# Tuning a minibinder against an activator of Hsp90 ATPase homologue domain

The target is Activator of Hsp90 ATPase homologue 1/2-like C-terminal domain-containing protein.

Target sequence: MTVNGTMRALGETHGAVRVEDLYDTDIADLWQACTTPERLSRWIADVSGDLKVGATVQAVFTSTWSGPARIDVCDAPHHVLLTTEPGAEGEGQLEAWLTQEGSQTRLVVEERGLPVDKLHFYGAGWHAHLEDLRRSLAQAGPIHPQGWAEDRPAPGWNQRWTELTSEYEKAPTG

Starting minibinder: SKERSKKSLLQWVKFIMYLVLRRLRRLGNPELERKAKKAFEEVAEKVENGEIDEEEVRDEVAEVKRMIRKELQ

In silico complex, binder last:
């Protein structure tokens, strides 16, 4: 039920965040929730562009992060890998794995290339995103009625992110 | 929470500044990057000096973000 999140150093300056949860739906449905622009807009991001391997899409997240992401791997219904901000100073990787576990589906998300001194902000952020996914599945619909923009986070996400940041500040970095 | 430690609030302001400045560098807008940096540093200074509370900090950060959005239009 509760999101499990960890932070890991990958060297002196960069690290990764990994979050996971178990959802009460099948893998085909969760894959659609994670890879379809209409579904993504319900909980995490507005995405435009053609979602196929080799293509670069544009996204605006409920957190206000906005920018390009190149799709490197899209192996339905199990695995997707994106390069965020390809070629730029802040380039990173965003990867997800889906596994059917009985009547439920496990989602693991990992973001890499993050500044190690800022991991707790990213961990809290992804934790809040996965909580939003659970809410969107329970409602079978969108969960941010006030929307968001590049200069204004979704209020519900922002509230939870703020609360979770103190918890991730206290958590160890492995 | 009504009250947040000064350290935590300062870290938050600096993280928001980092994200905004990184985006402006990617967009190639050095004049706006300089302007944004100055604005965020003024907010951070007020936090360090104990001059504003958490609600006031959030309002000032939001105002800086609105200025940036207007300039990018």
């Amino acid at each position: 039920m509760t999101v499990n999140g960890t932070m890991r150093a990958l060297g002196e300056t960069h690290g990764a965040v990994r979050v996971e949860d178990l959802y009460d739906t099948d893998i085909a449905d969760l894959w659609q929730a994670c890879t379809t622009p209409e579904r993504l807009s319900r909980w995490i991001a507005d995405v435009s562009g053609d979602l196929k391997v080799g293509a670069t899409v544009q996204a605006v997240f409920t957190s206000t992060w906005s920018g390009p992401a190149r799709i490197d791997v899209c192996d339905a219904p199990h695995h997707v890998l994106l390069t965020t901000e390809p070629g730029a100073e802040g380039e990173g990787q965003l990867e997800a794995w889906l596994t059917q576990e009985g009547s439920q589906t496990r989602l693991v998300v990992e973001e890499r290339g993050l500044p190690v001194d800022k991991l707790h902000f990213y961990g809290a952020g992804w934790h809040a995103h996965l909580e939003d996914l659970r809410r969107s599945l329970a409602q079978a619909g969108p969960i941010h009625p006030q929307g968001w923009a590049e200069d204004r986070p979704a209020p519900g996400w922002n509230q939870r992110w703020t609360e979770l940041t103190s918890e991730y500040e206290k958590a160890p970095t492995g | 929470s009504k009250e947040r430690s000064k350290k935590s609030l300062l870290q938050w302001v600096k993280f928001i500044m980092y994200l905004v400045l990184r985006r402006l560098r990617r967009l190639g807008n050095p004049e706006l990057e300089r302007k944004a940096k100055k604005a965020f540093e003024e907010v951070a200074e007020k936090v360090e000096n104990g001059e504003i509370d958490e609600e006031e900090v959030r309002d000032e950060v939001a105002e800086v973000k609105r200025m940036i959005r207007k300039e990018l239009q």

All structures and binding effects described here are computed predictions, not measurements.

## 1. F15W

F15W, in binder helix 1, makes predicted binding weaker. F15 nestles against target K118, F121, Y122 and W161. Tryptophan keeps the aromatic partners but loses K118, and the binder shifts. Binder Q11 and Y18 find new contacts, while R22 leaves target G90 and R25 loses its salt bridge to target E89. The larger ring probably cannot fit without displacing the helix. The starting design remains the template.

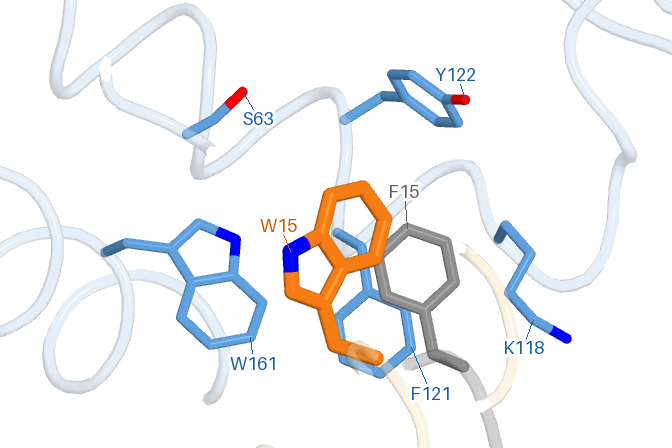
F15W, with the old side chain in gray, the new one in orange, and target S63, K118, F121, Y122 and W161 in blue. Here and below, any dashes link polar atoms that lie close in one sampled model; the text goes by what most predictions agree on, which may be fewer bonds.

## 2. R58E

The edit is R58E in helix 3, and the predicted verdict is stabilizing for binding. R58 only grazes target T162, and the glutamate has no lasting target contact, so the contacts do not explain the gain. R58E joins the template.

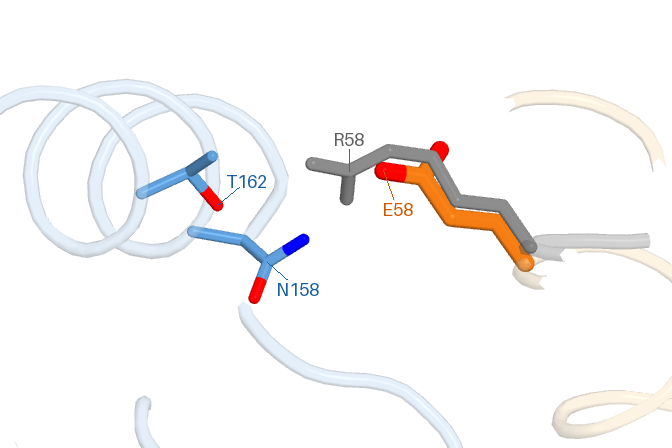
R58E, shown with target N158 and T162.

## 3. R25E

Set against the template, the R25E candidate is predicted to bind far less well. This helix 1 arginine forms a salt bridge with E89 in a target loop. Glutamate puts a negative charge beside that carboxylate, which likely turns attraction into repulsion. R25 stays.

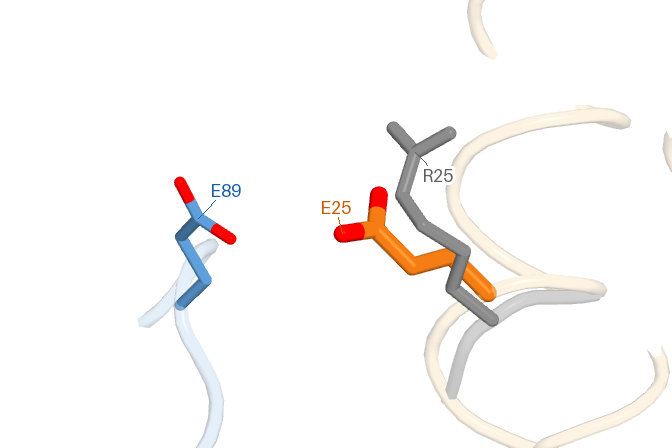
R25E, shown with target E89.

## 4. S8Q

S8Q, in helix 1, weakens modelled binding. The serine just brushes target E169, whereas glutamine rests against target T162. Hydrogen bonds also appear from binder W12, R22 and K65 to target N158, Y122 and T64, respectively. These added contacts leave the decline unexplained. The template keeps S8.

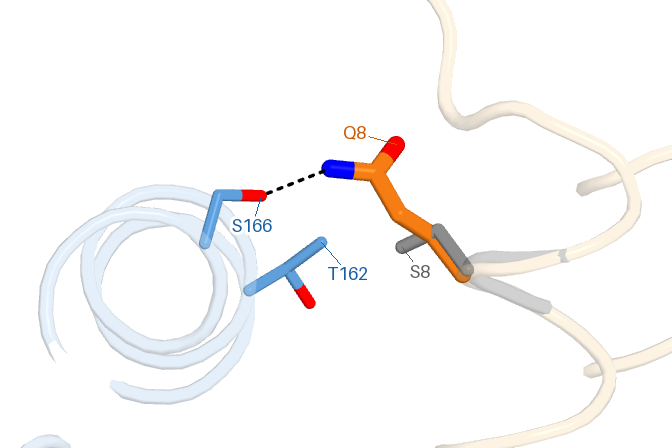
S8Q with target T162 and S166, the old binder overlaid on the new pose.

## 5. K65R

For K65R, in helix 3, the computed verdict is strongly stabilizing for binding. Lysine hardly reaches target T64 and D151. Arginine lies against both and hydrogen-bonds to T64 and the backbone of target E150. Since the charge is unchanged, the benefit plausibly comes from the reach and extra donors of the flat guanidinium group. K65R is carried forward.

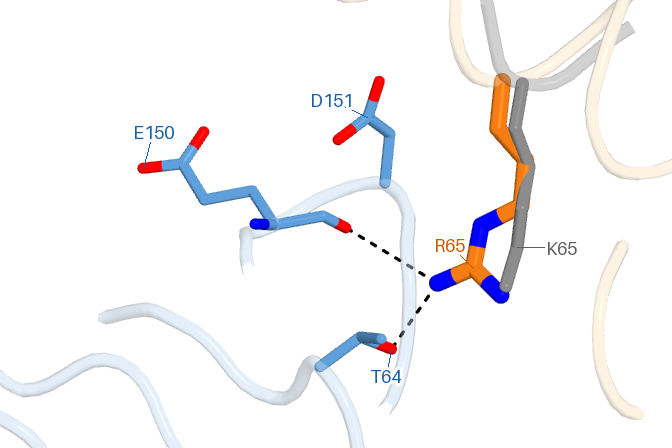
K65R among target T64, E150 and D151.

## 6. L19F + R65M

Compared with the template, L19F + R65M has far inferior predicted binding. In helix 1, L19 only skims target Y122, while phenylalanine presses against target S63, W65 and Y122. In helix 3, methionine keeps contact with target D151 but cannot make the arginine's hydrogen bonds.

The binder also shifts, gaining a salt bridge from its K7 to target E169 but losing packing at target K118, P115 and G90. Either the added bulk or the missing polar group could be responsible. Neither edit is kept.

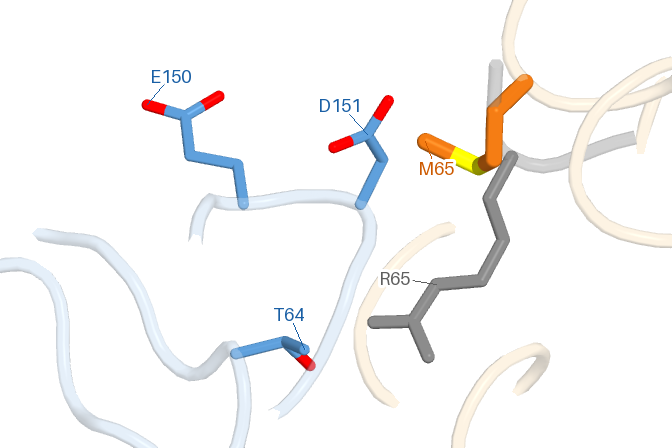
R65M with target T64, E150 and D151.

## 7. F15A

F15A makes predicted binding much weaker. Alanine removes the helix 1 ring that sits among target K118, F121, Y122 and W161, and the binder can no longer be placed reliably. This suggests that F15 anchors the interface, and it stays in the template.

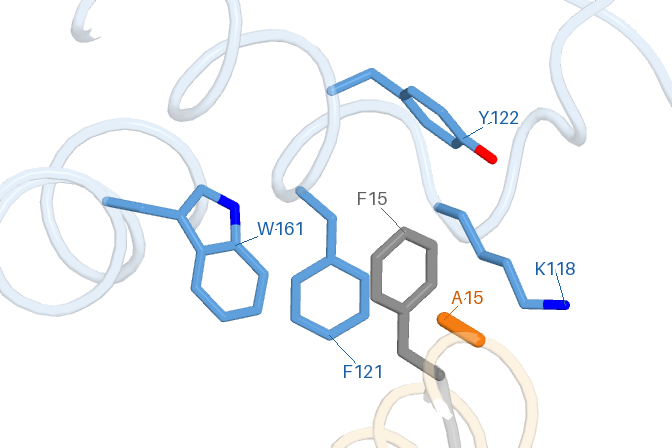
F15A with target K118, F121, Y122 and W161.

## 8. F15M + R25Y

This candidate carries F15M + R25Y, both in helix 1, and is computed to be strongly destabilizing for binding. It gives up both the ring facing the target's aromatic patch and the charge paired with target E89. No dependable bound arrangement emerges, so the new contacts are unknown and the loss cannot be assigned to one edit. The template is unchanged.

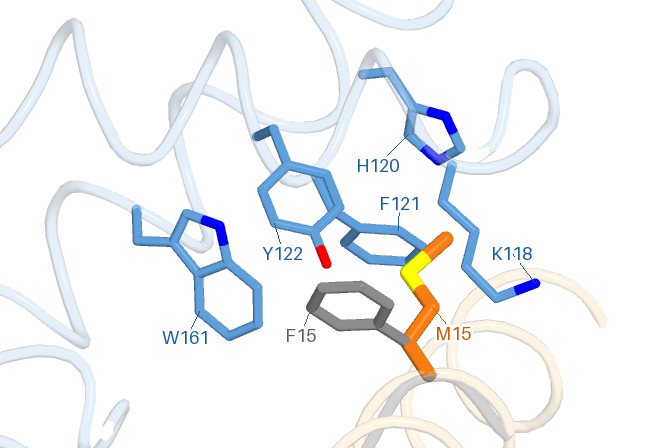
F15M with target K118, H120, F121, Y122 and W161, the candidate overlaid on the earlier design's pose.

## 9. F15Y + R65L

Next to the template, F15Y + R65L is expected to bind far more poorly. Tyrosine brings a hydroxyl to the largely aromatic site occupied by F15, and leucine cannot reproduce R65's hydrogen bonds to target T64 and E150. Both are plausible costs, but the modelled complex is too uncertain to show new contacts. Both edits are dropped.

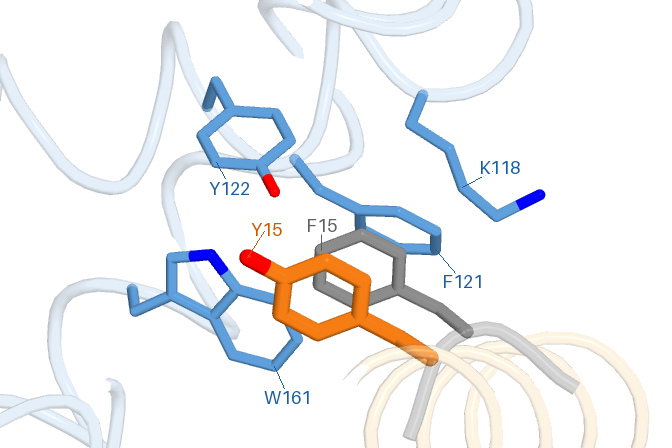
F15Y with target K118, F121, Y122 and W161.

## 10. R66K

R66K, in helix 3, leaves predicted binding about the same. Arginine and lysine each make only glancing contact with target D151. Unlike binder position 65 next door, this site seems too peripheral for the difference to matter. The template retains R66.

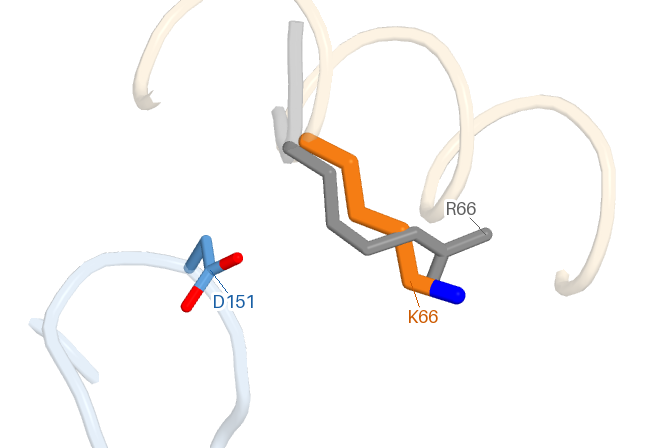
R66K beside target D151.

## 11. R23K

The edit is R23K in helix 1, and the prediction is roughly neutral for binding. Lysine preserves the salt bridge to target E150 and adds a hydrogen bond to target S66. Either positive side chain appears to serve here, and R23 stays.

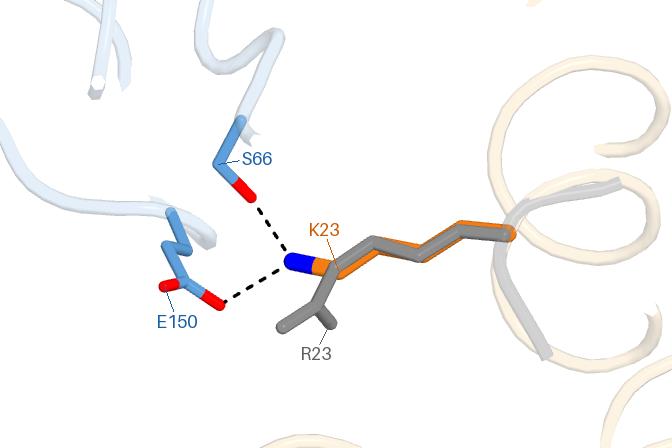
R23K with target S66 and E150.

## 12. R4N

Set against the template, R4N is essentially indistinguishable in modelled binding. R4, in a loop near the binder's N-terminus, leans on target T162, while asparagine makes no persistent contact. Binder R65 also loses its hydrogen bond to the target E150 backbone, so neither interaction looks essential. The edit is not adopted.

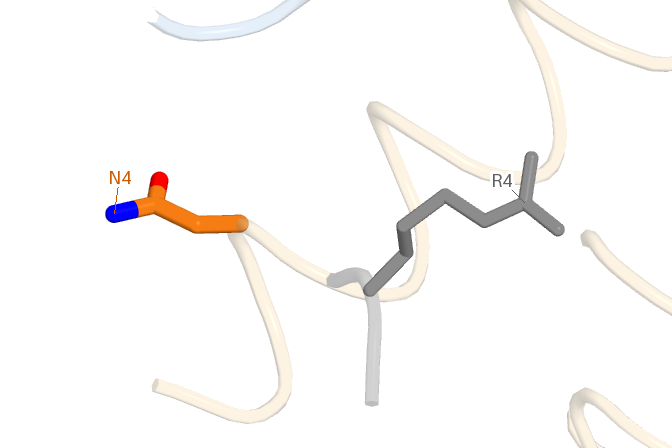
R4N, with the old binder overlaid on the new pose and no target residue near enough to draw.

## 13. R65W

R65W makes computed binding much weaker. From helix 3, tryptophan lies against target E150 and D151 but loses the arginine's hydrogen bonds and its packing with target T64. Binder K7 and Q11 gain interactions with target E169, while F15 and R22 lose target K118 and G90, respectively. Bulk alone is apparently a poor substitute for a charged donor at this polar, acidic site. R65 is retained.

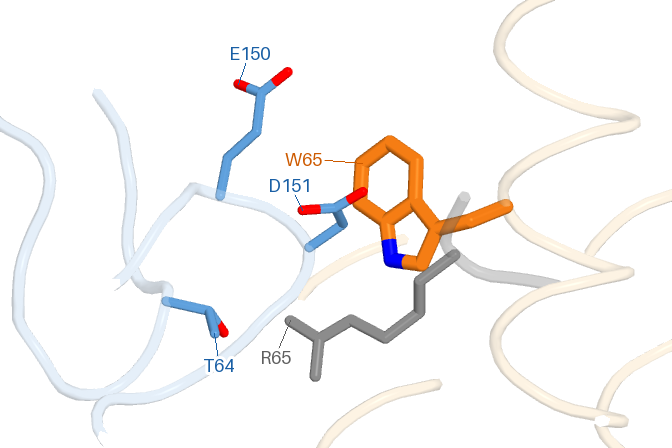
R65W with target T64, E150 and D151.

## 14. R22K + R26M

For R22K + R26M, both in helix 1, the predicted verdict is strongly destabilizing for binding. K22 keeps the salt bridge to target E85 but loses contact with target G90. M26 touches target P68 and E85, giving up R26's salt bridge to E85, its hydrogen bond to the target S66 backbone and its contact with target A88. The polar losses make R26M the likelier cause, though neither edit is tested alone. Both arginines stay.

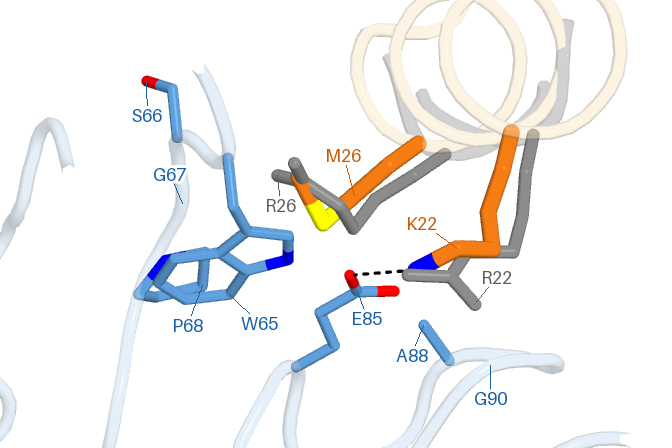
R22K + R26M with target residues including S66, P68, E85, A88 and G90.

## 15. R23T + R25L

Against the template, R23T + R25L shows far inferior predicted binding. These helix 1 arginines pair with target E150 and E89, respectively. Threonine makes no stable target contact, and leucine scarcely reaches E89. Binder Q11 gains packing with target F121, but losing the salt bridges probably outweighs that. Each edit's share is unknown, and neither is kept.

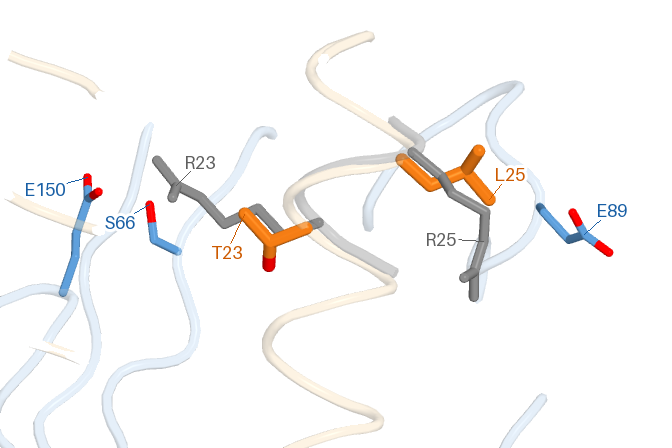
R23T + R25L with target S66, E89 and E150.

## 16. F15M

F15M on its own makes predicted binding weaker. Methionine still meets target K118, F121 and Y122 but misses W161. Elsewhere, binder R23 gains a hydrogen bond to target S66, and R65 loses its bond to the target E150 backbone. A flexible chain seems to fill the aromatic site less well than a phenyl ring. The decline is milder than with F15M + R25Y, suggesting that R25Y adds a cost of its own. F15 remains.

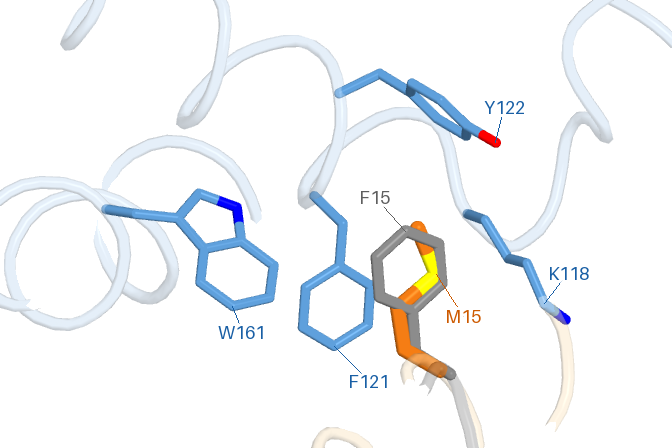
F15M with target K118, F121, Y122 and W161.

## 17. Q11D + R69I

The edits are Q11D + R69I, and the computed verdict is stabilizing for binding. In helix 1, Q11 lightly touches target H120, F121 and E169, while aspartate sits close to the like-charged E169. In helix 3, isoleucine gives up R69's salt bridge to target D151 but packs against both E150 and D151.

Binder I16 now reaches target W161, and R23 hydrogen-bonds to the target T64 backbone. R65 keeps its hydrogen bond to T64 but loses its packing there and its bond to the E150 backbone. The new packing may offset the seemingly unfavorable charge changes, but neither edit can be credited separately. Both enter the template.

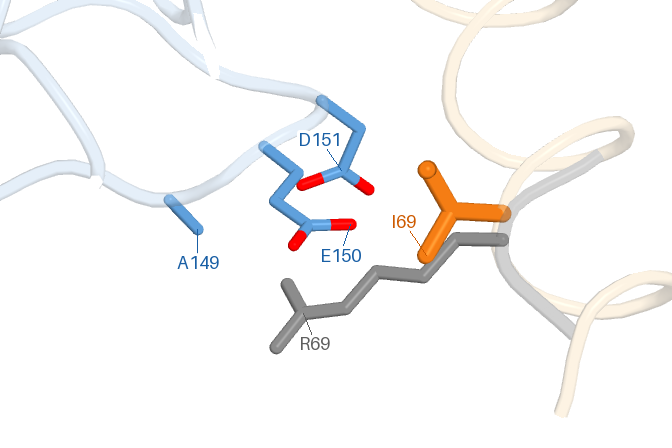
R69I with target A149, E150 and D151.

## The best design and what the target wants

The best design is Q11D + R58E + K65R + R69I. It is predicted to bind far better than the start, with a confidently modelled interface.

Final sequence: SKERSKKSLLDWVKFIMYLVLRRLRRLGNPELERKAKKAFEEVAEKVENGEIDEEEVEDEVAEVRRMIIKELQ

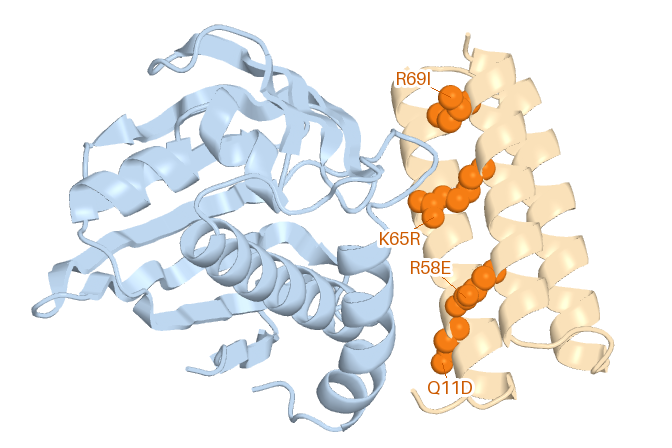
The final complex, with the target in pale blue, the binder in pale orange and side chains that differ from the start as orange spheres.

The predictions favor a hydrophobic anchor on binder helix 1. Phenylalanine is the best residue tried at position 15, facing target K118, F121, Y122 and W161. Binder W12, I16 and Y18 pack around it, though no candidate tests them.

They also favor positive side chains facing the target's acidic loops: binder R22 and R26 at target E85, R25 at E89, and arginine or lysine at position 23 near E150. On helix 3, they strongly prefer arginine at position 65, hydrogen-bonded to target T64. Isoleucine at binder position 69 is supported only together with D11, and E58 helps without an evident contact. Binder positions 4 and 66 tolerate the edits tried.

The predictions argue against enlarging or removing the ring at position 15, placing an acid at 25, or swapping the arginines at 23, 25, 26 and 65 for uncharged residues, although most of that last evidence comes from paired edits.